# A nanobody against a Curtissbacteria peptidase-domain protein

The starting design was a 117-residue nanobody (VHH) directed at a peptidase S24/S26A/S26B/S26C domain-containing protein from Candidatus Curtissbacteria.

Target: MRLLPFSRFIVHEHSMIPAYKPGDHVLTFNWSLPRVGDVVVFMQQGKSFIKRIEKVENGEVFISGDNKKESAKFSPIDQKDIIGKVIFRY

Starting design: QLQLVESGGGLVQAGGSLRLSCTASGSADIMGWFRQGPGKEREFVASIIVIIGRTYYVDSVKGRFTISRDNAKNTLYLQMNSLKSEDTAVYYCAAEDFSDPPGKLHWGKGTRVTVSS

Structure prediction before any mutation:
């Protein structure tokens, strides 16, 4: 069982440049409600992704990458698939 | 190996206050307090991200407990106000070093807090 409300991840994708680059380590806080502007880590089909929340509507969370040149569009995600809000890069 | 030594536990009446201290032998990236009540699992109470000073609390202690750190003394504090009988527990200092594997925690031996009515 997880005892801490934090998780640690390594960024591997380019979708959040310049704020987060491949090789960056990020810390998430896992007990926050999603809000517009938050950067989140979420799970889809066994993979984790880092994206920014653009809109929250009717329990659906609309996300995008900051790097418009490298960012794929995602379908809205369920709030329950969010692991946590990125609060620290190291 | 990072060493954590707690102090400040004791017997206190409901509504009272107590301050716990935890002195660390070295630096850590996240420090926090956990507690284990009688017959219960160890639960998170509060944490601080050392470099940025940001704090986090379990909902049941928000507004009553304050976590803080004295960087010069390498000491973590938990100020506990408006204590309730359900706060009775052994309180453990914990730390995470980002050079360790994720989820590895260093633990103190704990300090007992008893809240009487």
């Amino acid at each position: 069982m997880r005892l801490l409300p934090f998780s640690r991840f390594i960024v591997h994708e380019h979708s959040m440049i310049p704020a987060y680059k491949p090789g960056d380590h990020v810390l998430t806080f896992n007990w926050s409600l999603p809000r517009v502007g938050d950067v989140v880590v979420f799970m889809q089909q066994g993979k984790s992704f880092i994206k920014r929340i653009e809109k929250v509507e009717n329990g659906e969370v609309f996300i995008s990458g900051d790097n418009k040149k490298e960012s794929a569009k995602f379908s809205p995600i369920d709030q329950k698939d969010i692991i946590g809000k990125v609060i620290f890069r190291y | 190996q990072l060493q954590l030594v707690e102090s400040g536990g004791g017997l206190v009446q409901a509504g009272g206050s107590l301050r716990l201290s935890c002195t660390a032998s070295g630096s850590a990236d996240i420090m926090g307090w956990f507690r284990q009540g009688p017959g219960k699992e160890r639960e998170f109470v509060a944490s601080i991200i050392v470099i940025i000073g940001r704090t986090y609390y379990v909902d049941s202690v928000k507004g009553r407990f304050t976590i803080s750190r004295d960087n010069a003394k390498n000491t973590l504090y938990l100020q506990m106000n408006s204590l309730k009988s359900e706060d009775t527990a052994v309180y453990y200092c914990a730390a995470e070093d980002f050079s360790d594997p994720p989820g590895k925690l260093h633990w103190g031996k704990g300090t007992r807090v008893t809240v009487s009515s």

All structures and binding outcomes described here were computed, and none came from an experiment. Residues are numbered sequentially along each chain, without an antibody numbering scheme.

The nanobody lay across several target strands and their neighbouring loops. Its Ile30, Ser47 and Tyr56 gathered around target Phe6, while its Ile49, Ile51 and Ile52 covered a patch formed by target Leu27, Ile87 and Phe88. Binder Phe34, Phe44 and Leu105 met the target's Leu3 to Pro5 stretch. Amid these mostly nonpolar contacts, target Arg8 formed a salt bridge with binder Glu96 and hydrogen bonds with the binder's backbone.

Each design was compared with the parent sequence, meaning the best found up to that point. Swaps were carried forward only where stated.

## p.Asp29Val

Binder Asp29 had no persistent contact with the target. With valine in its place, the modelled interaction got much stronger, and this design became the parent sequence. Val29 rested against target Arg8, and the pose shifted: binder Ile30 traded target Leu27 for Ser7, and binder Glu96 lost its salt bridge. The benefit may have come from this reseating as well as from valine's own nonpolar contact.

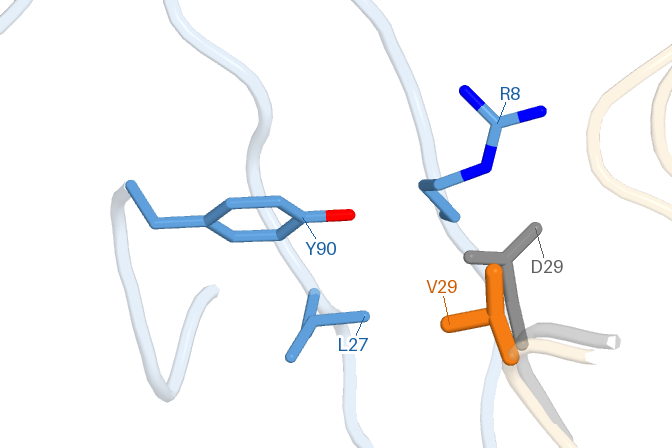
The p.Asp29Val swap near target Arg8, Leu27 and Tyr90, with the old binder laid onto the new pose; the old side chain is gray, the new one orange and target residues blue. Here and below, any dashes link polar atoms that lie close in one sampled model; the description keeps to bonds found in a majority of the models.

## p.Ile48Met, p.Pro102Gln and p.Leu105Ile

Binder Ile48 grazed target Phe6, Pro102 lay against target Phe9, and Leu105 against target Leu3 and Leu4. Swapping all three was predicted to destabilize the complex severely. No reliable pose emerged, so the loss could not be traced to any one swap.

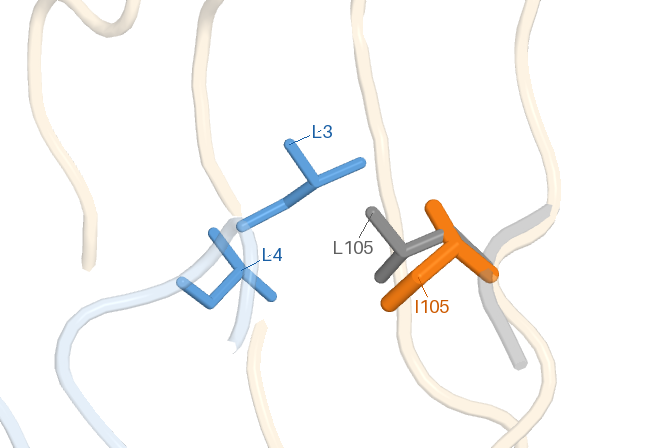
The p.Leu105Ile swap beside target Leu3 and Leu4, with the variant laid onto the earlier pose.

## p.Thr55Trp

Binder Thr55 only brushed target Phe6. Tryptophan here was expected to reduce affinity greatly. For all its size, the ring made an equally marginal contact, and neighbouring binder Arg54 came away from Phe6, suggesting that the bulk disturbed the local arrangement.

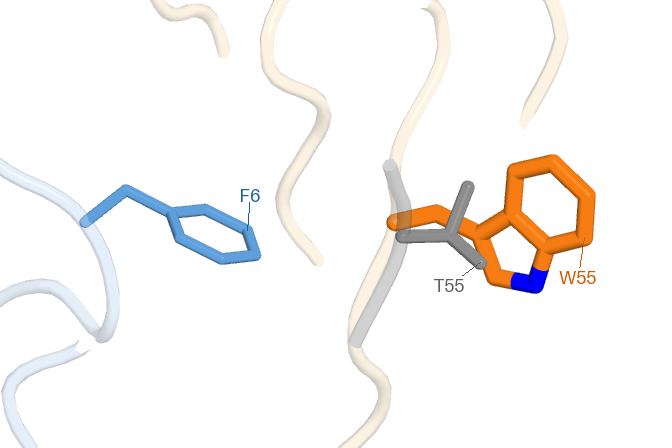
The p.Thr55Trp swap with target Phe6.

## p.Ile49Val

Binder Ile49, which bridged target Phe6 and Leu27, was shortened by one carbon. The modelled interaction got weaker. Val49 reached the same partners but probably filled the space between them less completely.

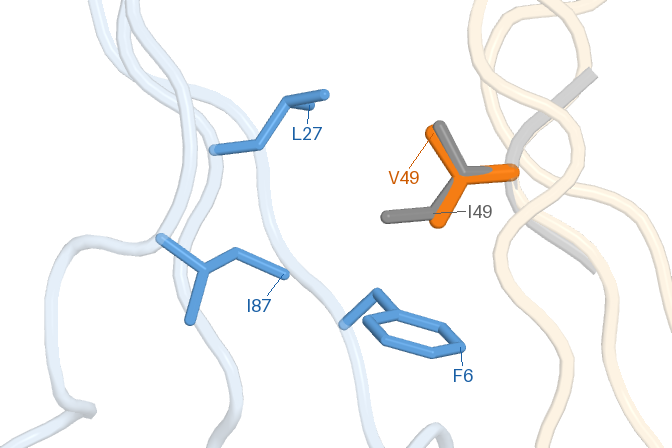
The p.Ile49Val swap among target Phe6, Leu27 and Ile87.

## p.Ile49Leu, p.Arg54Leu and p.Lys104Tyr

In the parent sequence, Ile49 touched target Phe6 and Leu27, Arg54 leaned on Phe6, and Lys104 had no regular partner. After the three swaps, predicted affinity was essentially unchanged. Both leucines preserved the existing contacts and Tyr104 stayed unengaged, consistent with one aliphatic surface standing in for another.

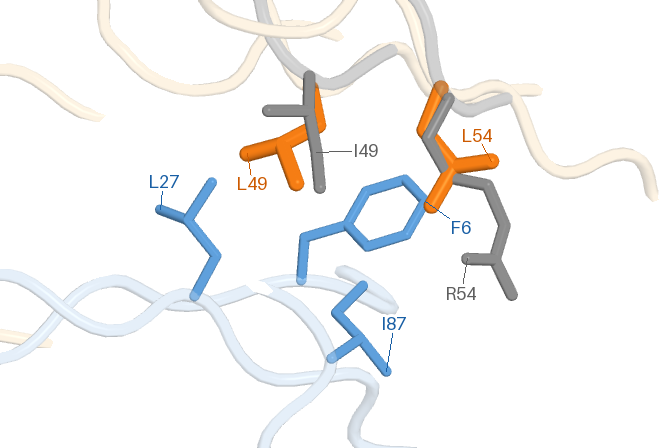
The p.Ile49Leu and p.Arg54Leu swaps with target Phe6, Leu27 and Ile87.

## p.Ile49Leu, p.Asp97Ser and p.Ser99Glu

This design altered binder Ile49, on target Phe6 and Leu27, together with Asp97, at the fringe of target Arg8, and Ser99, which had no steady contact. The combination was predicted to destabilize the complex. The new residues behaved much like the old, but binder Phe44 left target Leu4 and binder Pro102 left target Phe9, hinting at an indirect effect through loop shape.

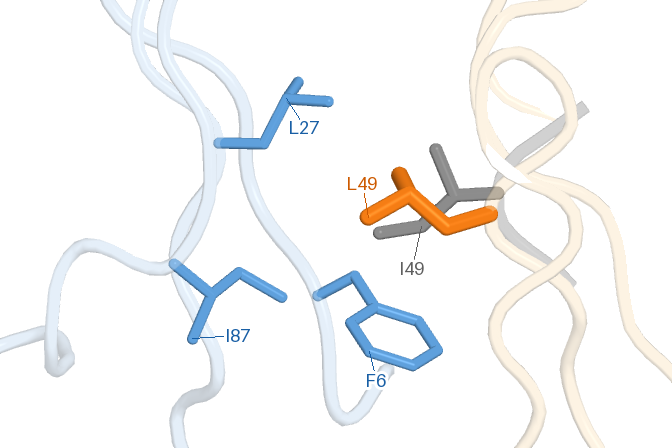
The p.Ile49Leu swap beside target Phe6, Leu27 and Ile87.

## p.Asp97Leu

Binder Asp97 scarcely reached target Arg8. When it became leucine, the modelled interaction got much weaker. The backbones of binder Leu97 and Asp100 now hydrogen-bonded to Arg8 in place of Phe98's, and binder Glu96 regained its salt bridge. These contacts did not explain the loss.

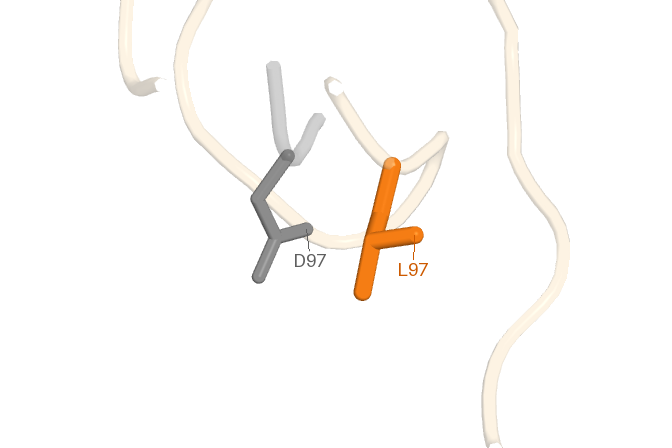
The p.Asp97Leu swap, with no target residue near enough to draw.

## p.Ile30Tyr, p.Ile48Thr and p.Ile49Val

Three binder isoleucines changed together: Ile30 on target Phe6 and Ser7, Ile48 at the edge of Phe6, and Ile49 on Phe6 and Leu27. The swaps were expected to reduce affinity sharply, and the nanobody could not be placed with confidence. Val49 had already been unfavourable alone, and a bulky tyrosine near Phe6 may have added crowding.

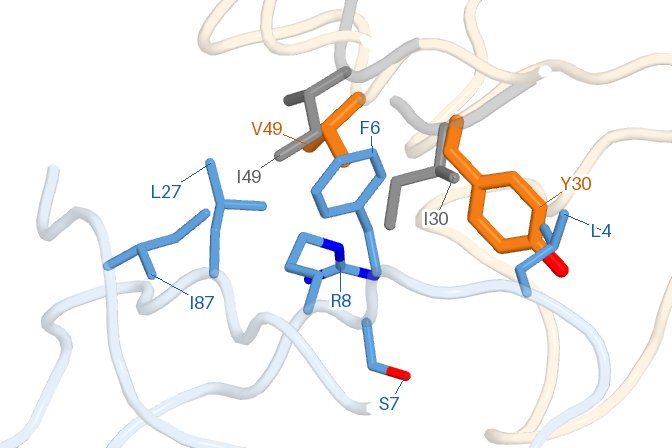
The p.Ile49Val and p.Ile30Tyr swaps laid onto the earlier pose, with target Leu4, Phe6, Ser7, Arg8, Leu27 and Ile87.

## p.Tyr56Ile

Binder Tyr56 spanned target Pro5, Phe6, Phe29 and Trp31. Isoleucine at this position alone was predicted to destabilize the complex greatly, leaving no trustworthy pose. A short, branched side chain probably could not replace a broad aromatic face in this cluster of rings.

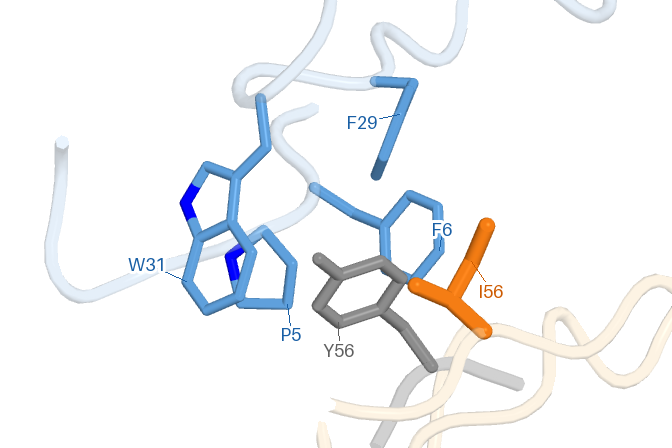
The p.Tyr56Ile swap among target Pro5, Phe6, Phe29 and Trp31.

## p.Ile51Trp

Binder Ile51 rested on target Tyr90. With tryptophan there, the modelled interaction got far weaker. The larger ring found no further partner, and binder Pro102 lost target Phe9, although new backbone hydrogen bonds formed to target Arg8. Poorly accommodated bulk was a possible cause, but the contacts were inconclusive.

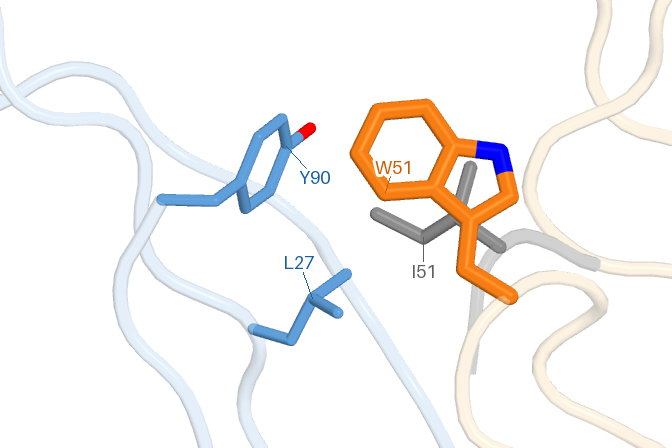
The p.Ile51Trp swap with target Leu27 and Tyr90.

## p.Ser47Asp, p.Gly103Gln and p.Leu105Arg

Binder Ser47 sat against target Pro5 and Phe6, Gly103 skimmed target Arg2, and Leu105 covered target Leu3 and Leu4. Together the swaps were expected to reduce affinity steeply. No dependable pose was found. Placing charges against nonpolar residues was a plausible cause, since burying a charge strips away its water, but no swap was tested alone.

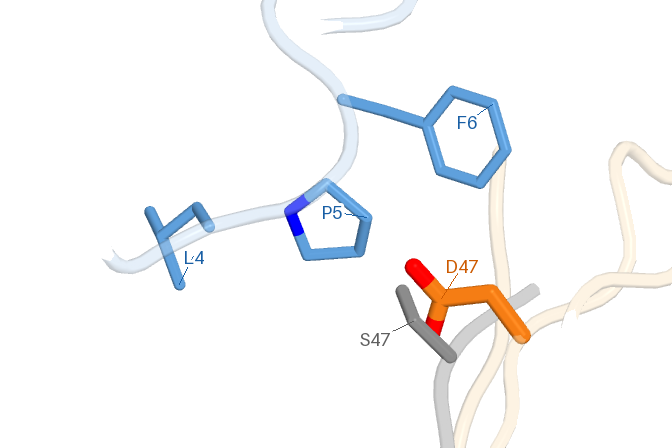
The p.Ser47Asp swap near target Leu4, Pro5 and Phe6.

## p.Ile49Leu and p.Gly103Asp

Binder Ile49 lay on target Phe6 and Leu27, while Gly103 was just within reach of target Arg2. This pair of swaps was predicted to destabilize the complex. Yet Leu49 kept its partners and Asp103 formed a salt bridge with Arg2, so the contacts offered no clear reason. An exposed ion pair often contributes little.

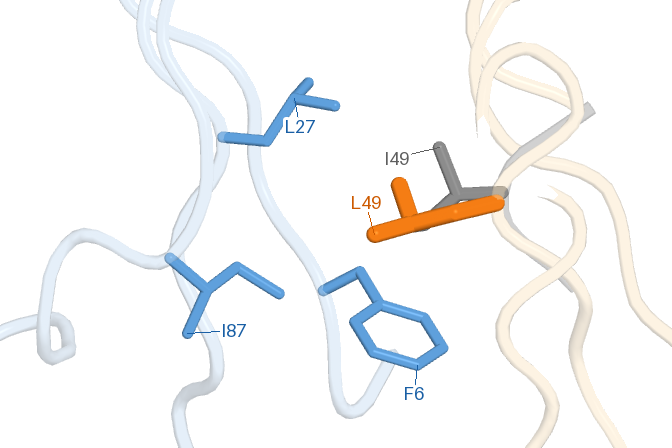
The p.Ile49Leu swap with target Phe6, Leu27 and Ile87.

## p.Ile51Met, p.Glu96Leu and p.Leu105Tyr

Binder Ile51 touched target Tyr90, Glu96 lightly met target Leu4 and Phe6 to Arg8, and Leu105 lay on target Leu3 and Leu4. The modelled interaction got much weaker when all three were swapped. In a shifted pose, Met51 added target Phe88, Leu96 pressed on Phe6 to Arg8, and Tyr105 covered Leu4 to Phe6. Binder Val29 and Phe34 lost target Arg8 and Leu3, respectively, so the new packing may have come at the cost of a better overall fit.

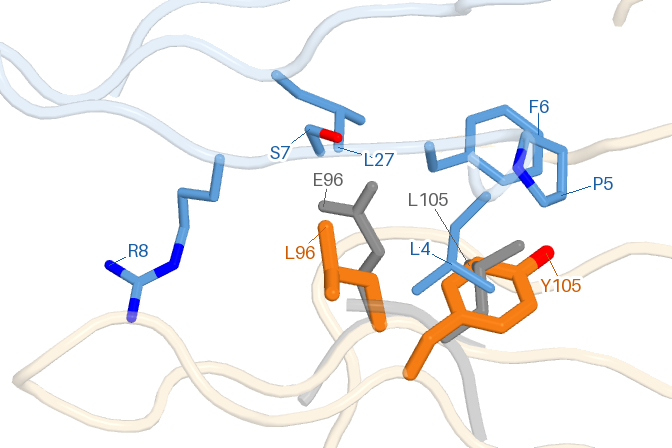
The p.Leu105Tyr and p.Glu96Leu swaps with target Leu4 to Arg8 and Leu27, the old binder laid onto the new pose.

## p.Ile30Val, p.Ile49Leu and p.Gly103Asp

Binder Ile30, on target Phe6 and Ser7, was shortened alongside swaps at Ile49, on target Phe6 and Leu27, and Gly103, near target Arg2. The set was expected to enhance affinity, and all three entered the parent sequence. Val30 added target Leu4, Leu49 kept its partners, and Asp103 made no lasting contact. Binder Glu96 gained a salt bridge to target Arg2 and a hydrogen bond to target Ser7.

Because the other two swaps had been unfavourable as a pair, p.Ile30Val made the difference in this background. The smaller side chain perhaps let the surfaces settle closer.

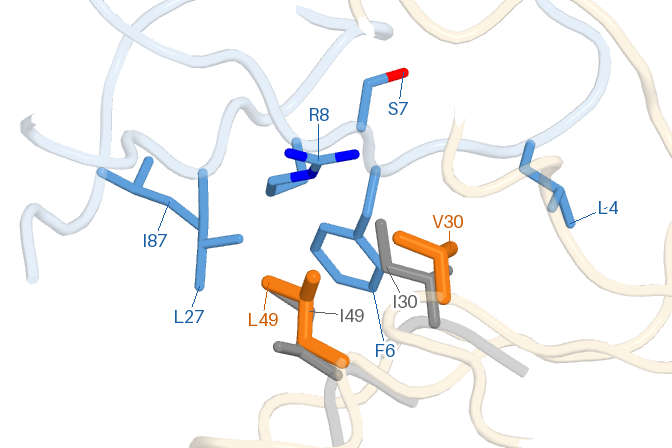
The p.Ile30Val and p.Ile49Leu swaps with target Leu4, Phe6, Ser7, Arg8, Leu27 and Ile87.

## p.Val50Thr and p.Arg54Leu

Binder Val50 had no consistent partner, and Arg54 lay against target Phe6. The two swaps were predicted to stabilize the complex and were carried forward. Thr50 remained out of contact, while Leu54 stayed on Phe6. Elsewhere, binder Asp100 reached target His12 and Pro101 reached target Met43, as backbone hydrogen bonds to target Arg8 were lost. An uncharged neighbour may have suited Phe6, but Leu54 had appeared earlier in a design with no gain, and neither swap was isolated.

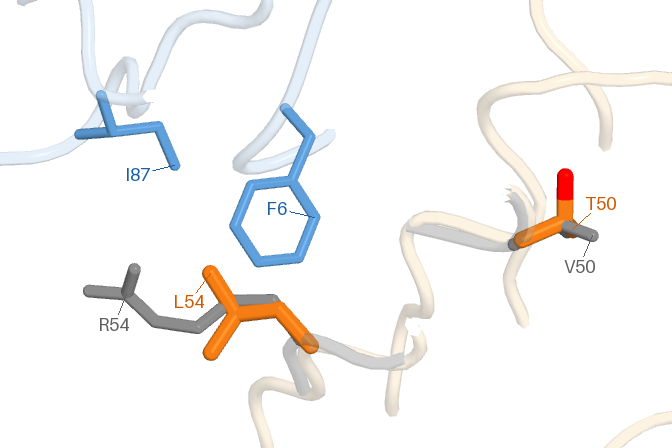
The p.Arg54Leu and p.Val50Thr swaps with target Phe6 and Ile87.

## p.Leu54Thr and p.Asp100Asn

Binder Leu54 touched target Phe6, while Asp100 lay against target Ile10 and hydrogen-bonded to target His12. The swaps left the modelled interaction about as strong as before, and were not kept. Thr54 still met Phe6, and Asn100 retained the His12 bond while adding one to the backbone of Ile10. A negative charge at position 100 thus appeared dispensable.

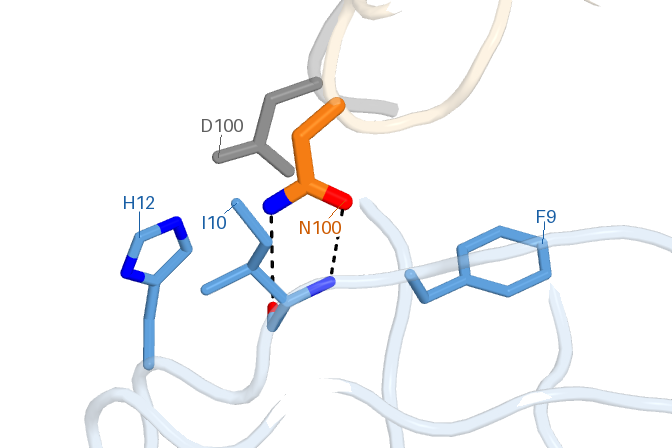
The p.Asp100Asn swap beside target Phe9, Ile10 and His12.

## p.Phe98Tyr

Binder Phe98 made only glancing contact with target Arg8. Adding a hydroxyl group was expected to leave affinity much the same, so the parent sequence stood. Tyr98 lay against Arg8 and hydrogen-bonded to it through the backbone, contacts that apparently brought little net benefit.

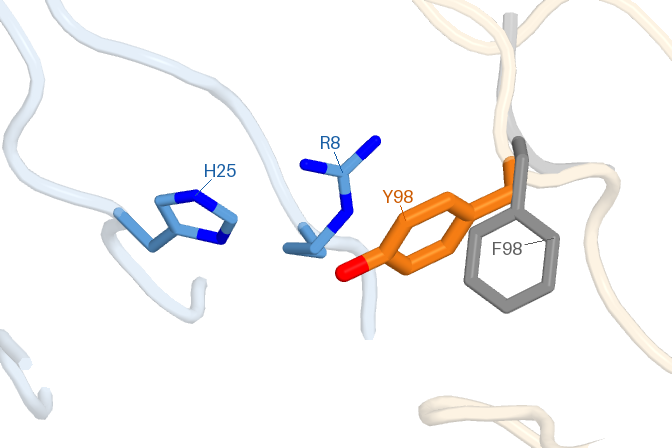
The p.Phe98Tyr swap with target Arg8 and His25.

## p.Leu54Arg and p.Asp103Gly

Binder Leu54, on target Phe6, and Asp103, without a stable partner, reverted to their starting identities. The modelled interaction got weaker. Arg54 still met Phe6 and Gly103 brushed target Arg2, but binder Asp100 lost its contact with target Ile10 and its hydrogen bond to His12, and binder Glu96 lost a hydrogen bond to the target's Arg8 backbone. These indirect losses may have been responsible, though either swap could have caused them.

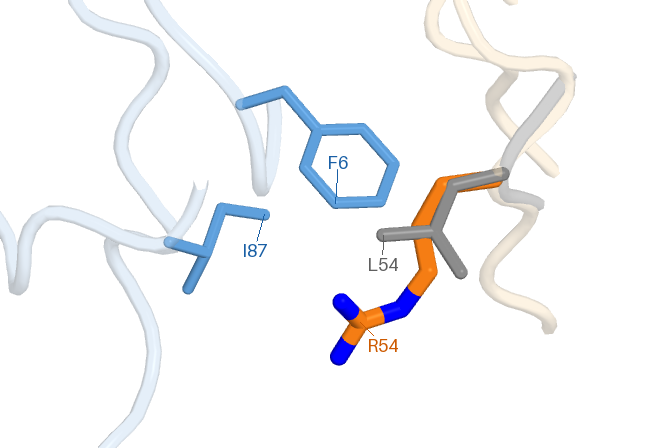
The p.Leu54Arg swap near target Phe6 and Ile87.

## The resulting design and what the predictions favoured

The best design carried p.Asp29Val, p.Ile30Val, p.Ile49Leu, p.Val50Thr, p.Arg54Leu and p.Gly103Asp. Its interface was predicted with confidence, and its modelled interaction was much stronger than that of the starting design.

Final sequence: QLQLVESGGGLVQAGGSLRLSCTASGSAVVMGWFRQGPGKEREFVASILTIIGLTYYVDSVKGRFTISRDNAKNTLYLQMNSLKSEDTAVYYCAAEDFSDPPDKLHWGKGTRVTVSS

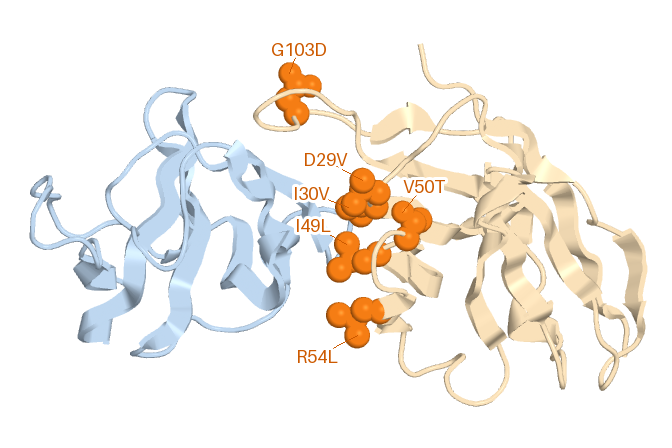
The whole final complex, with the target pale blue, the binder pale orange and side chains that differ from the start as orange spheres.

The predictions favoured a close, largely nonpolar enclosure of target Phe6. On the binder, this meant aromatic Tyr56, compact Val30, small Ser47, leucine or isoleucine at 49 and, less certainly, an uncharged leucine or threonine at 54. Binder Phe34, Phe44 and Leu105 covered target Leu3 to Pro5, while Ile51 and Ile52 met target Tyr90 and Phe88. Beside target Arg8, valine at binder position 29 was strongly preferred to aspartate.

Polar contacts completed the interface, with binder Glu96 bonding to target Ser7 and the Arg8 backbone, and aspartate or asparagine at 100 bonding to target His12. The predictions disfavoured replacing Tyr56's ring with isoleucine, shortening residue 49, and placing tryptophan at 51 or 55 or leucine at 97. Charges at 47 and 105 also looked unfavourable, although they were tried only in combination. Extra salt bridges or hydrogen bonds to the target's arginines were no assurance of improvement, and the clearest predicted gains came from small aliphatic side chains at positions 29 and 30.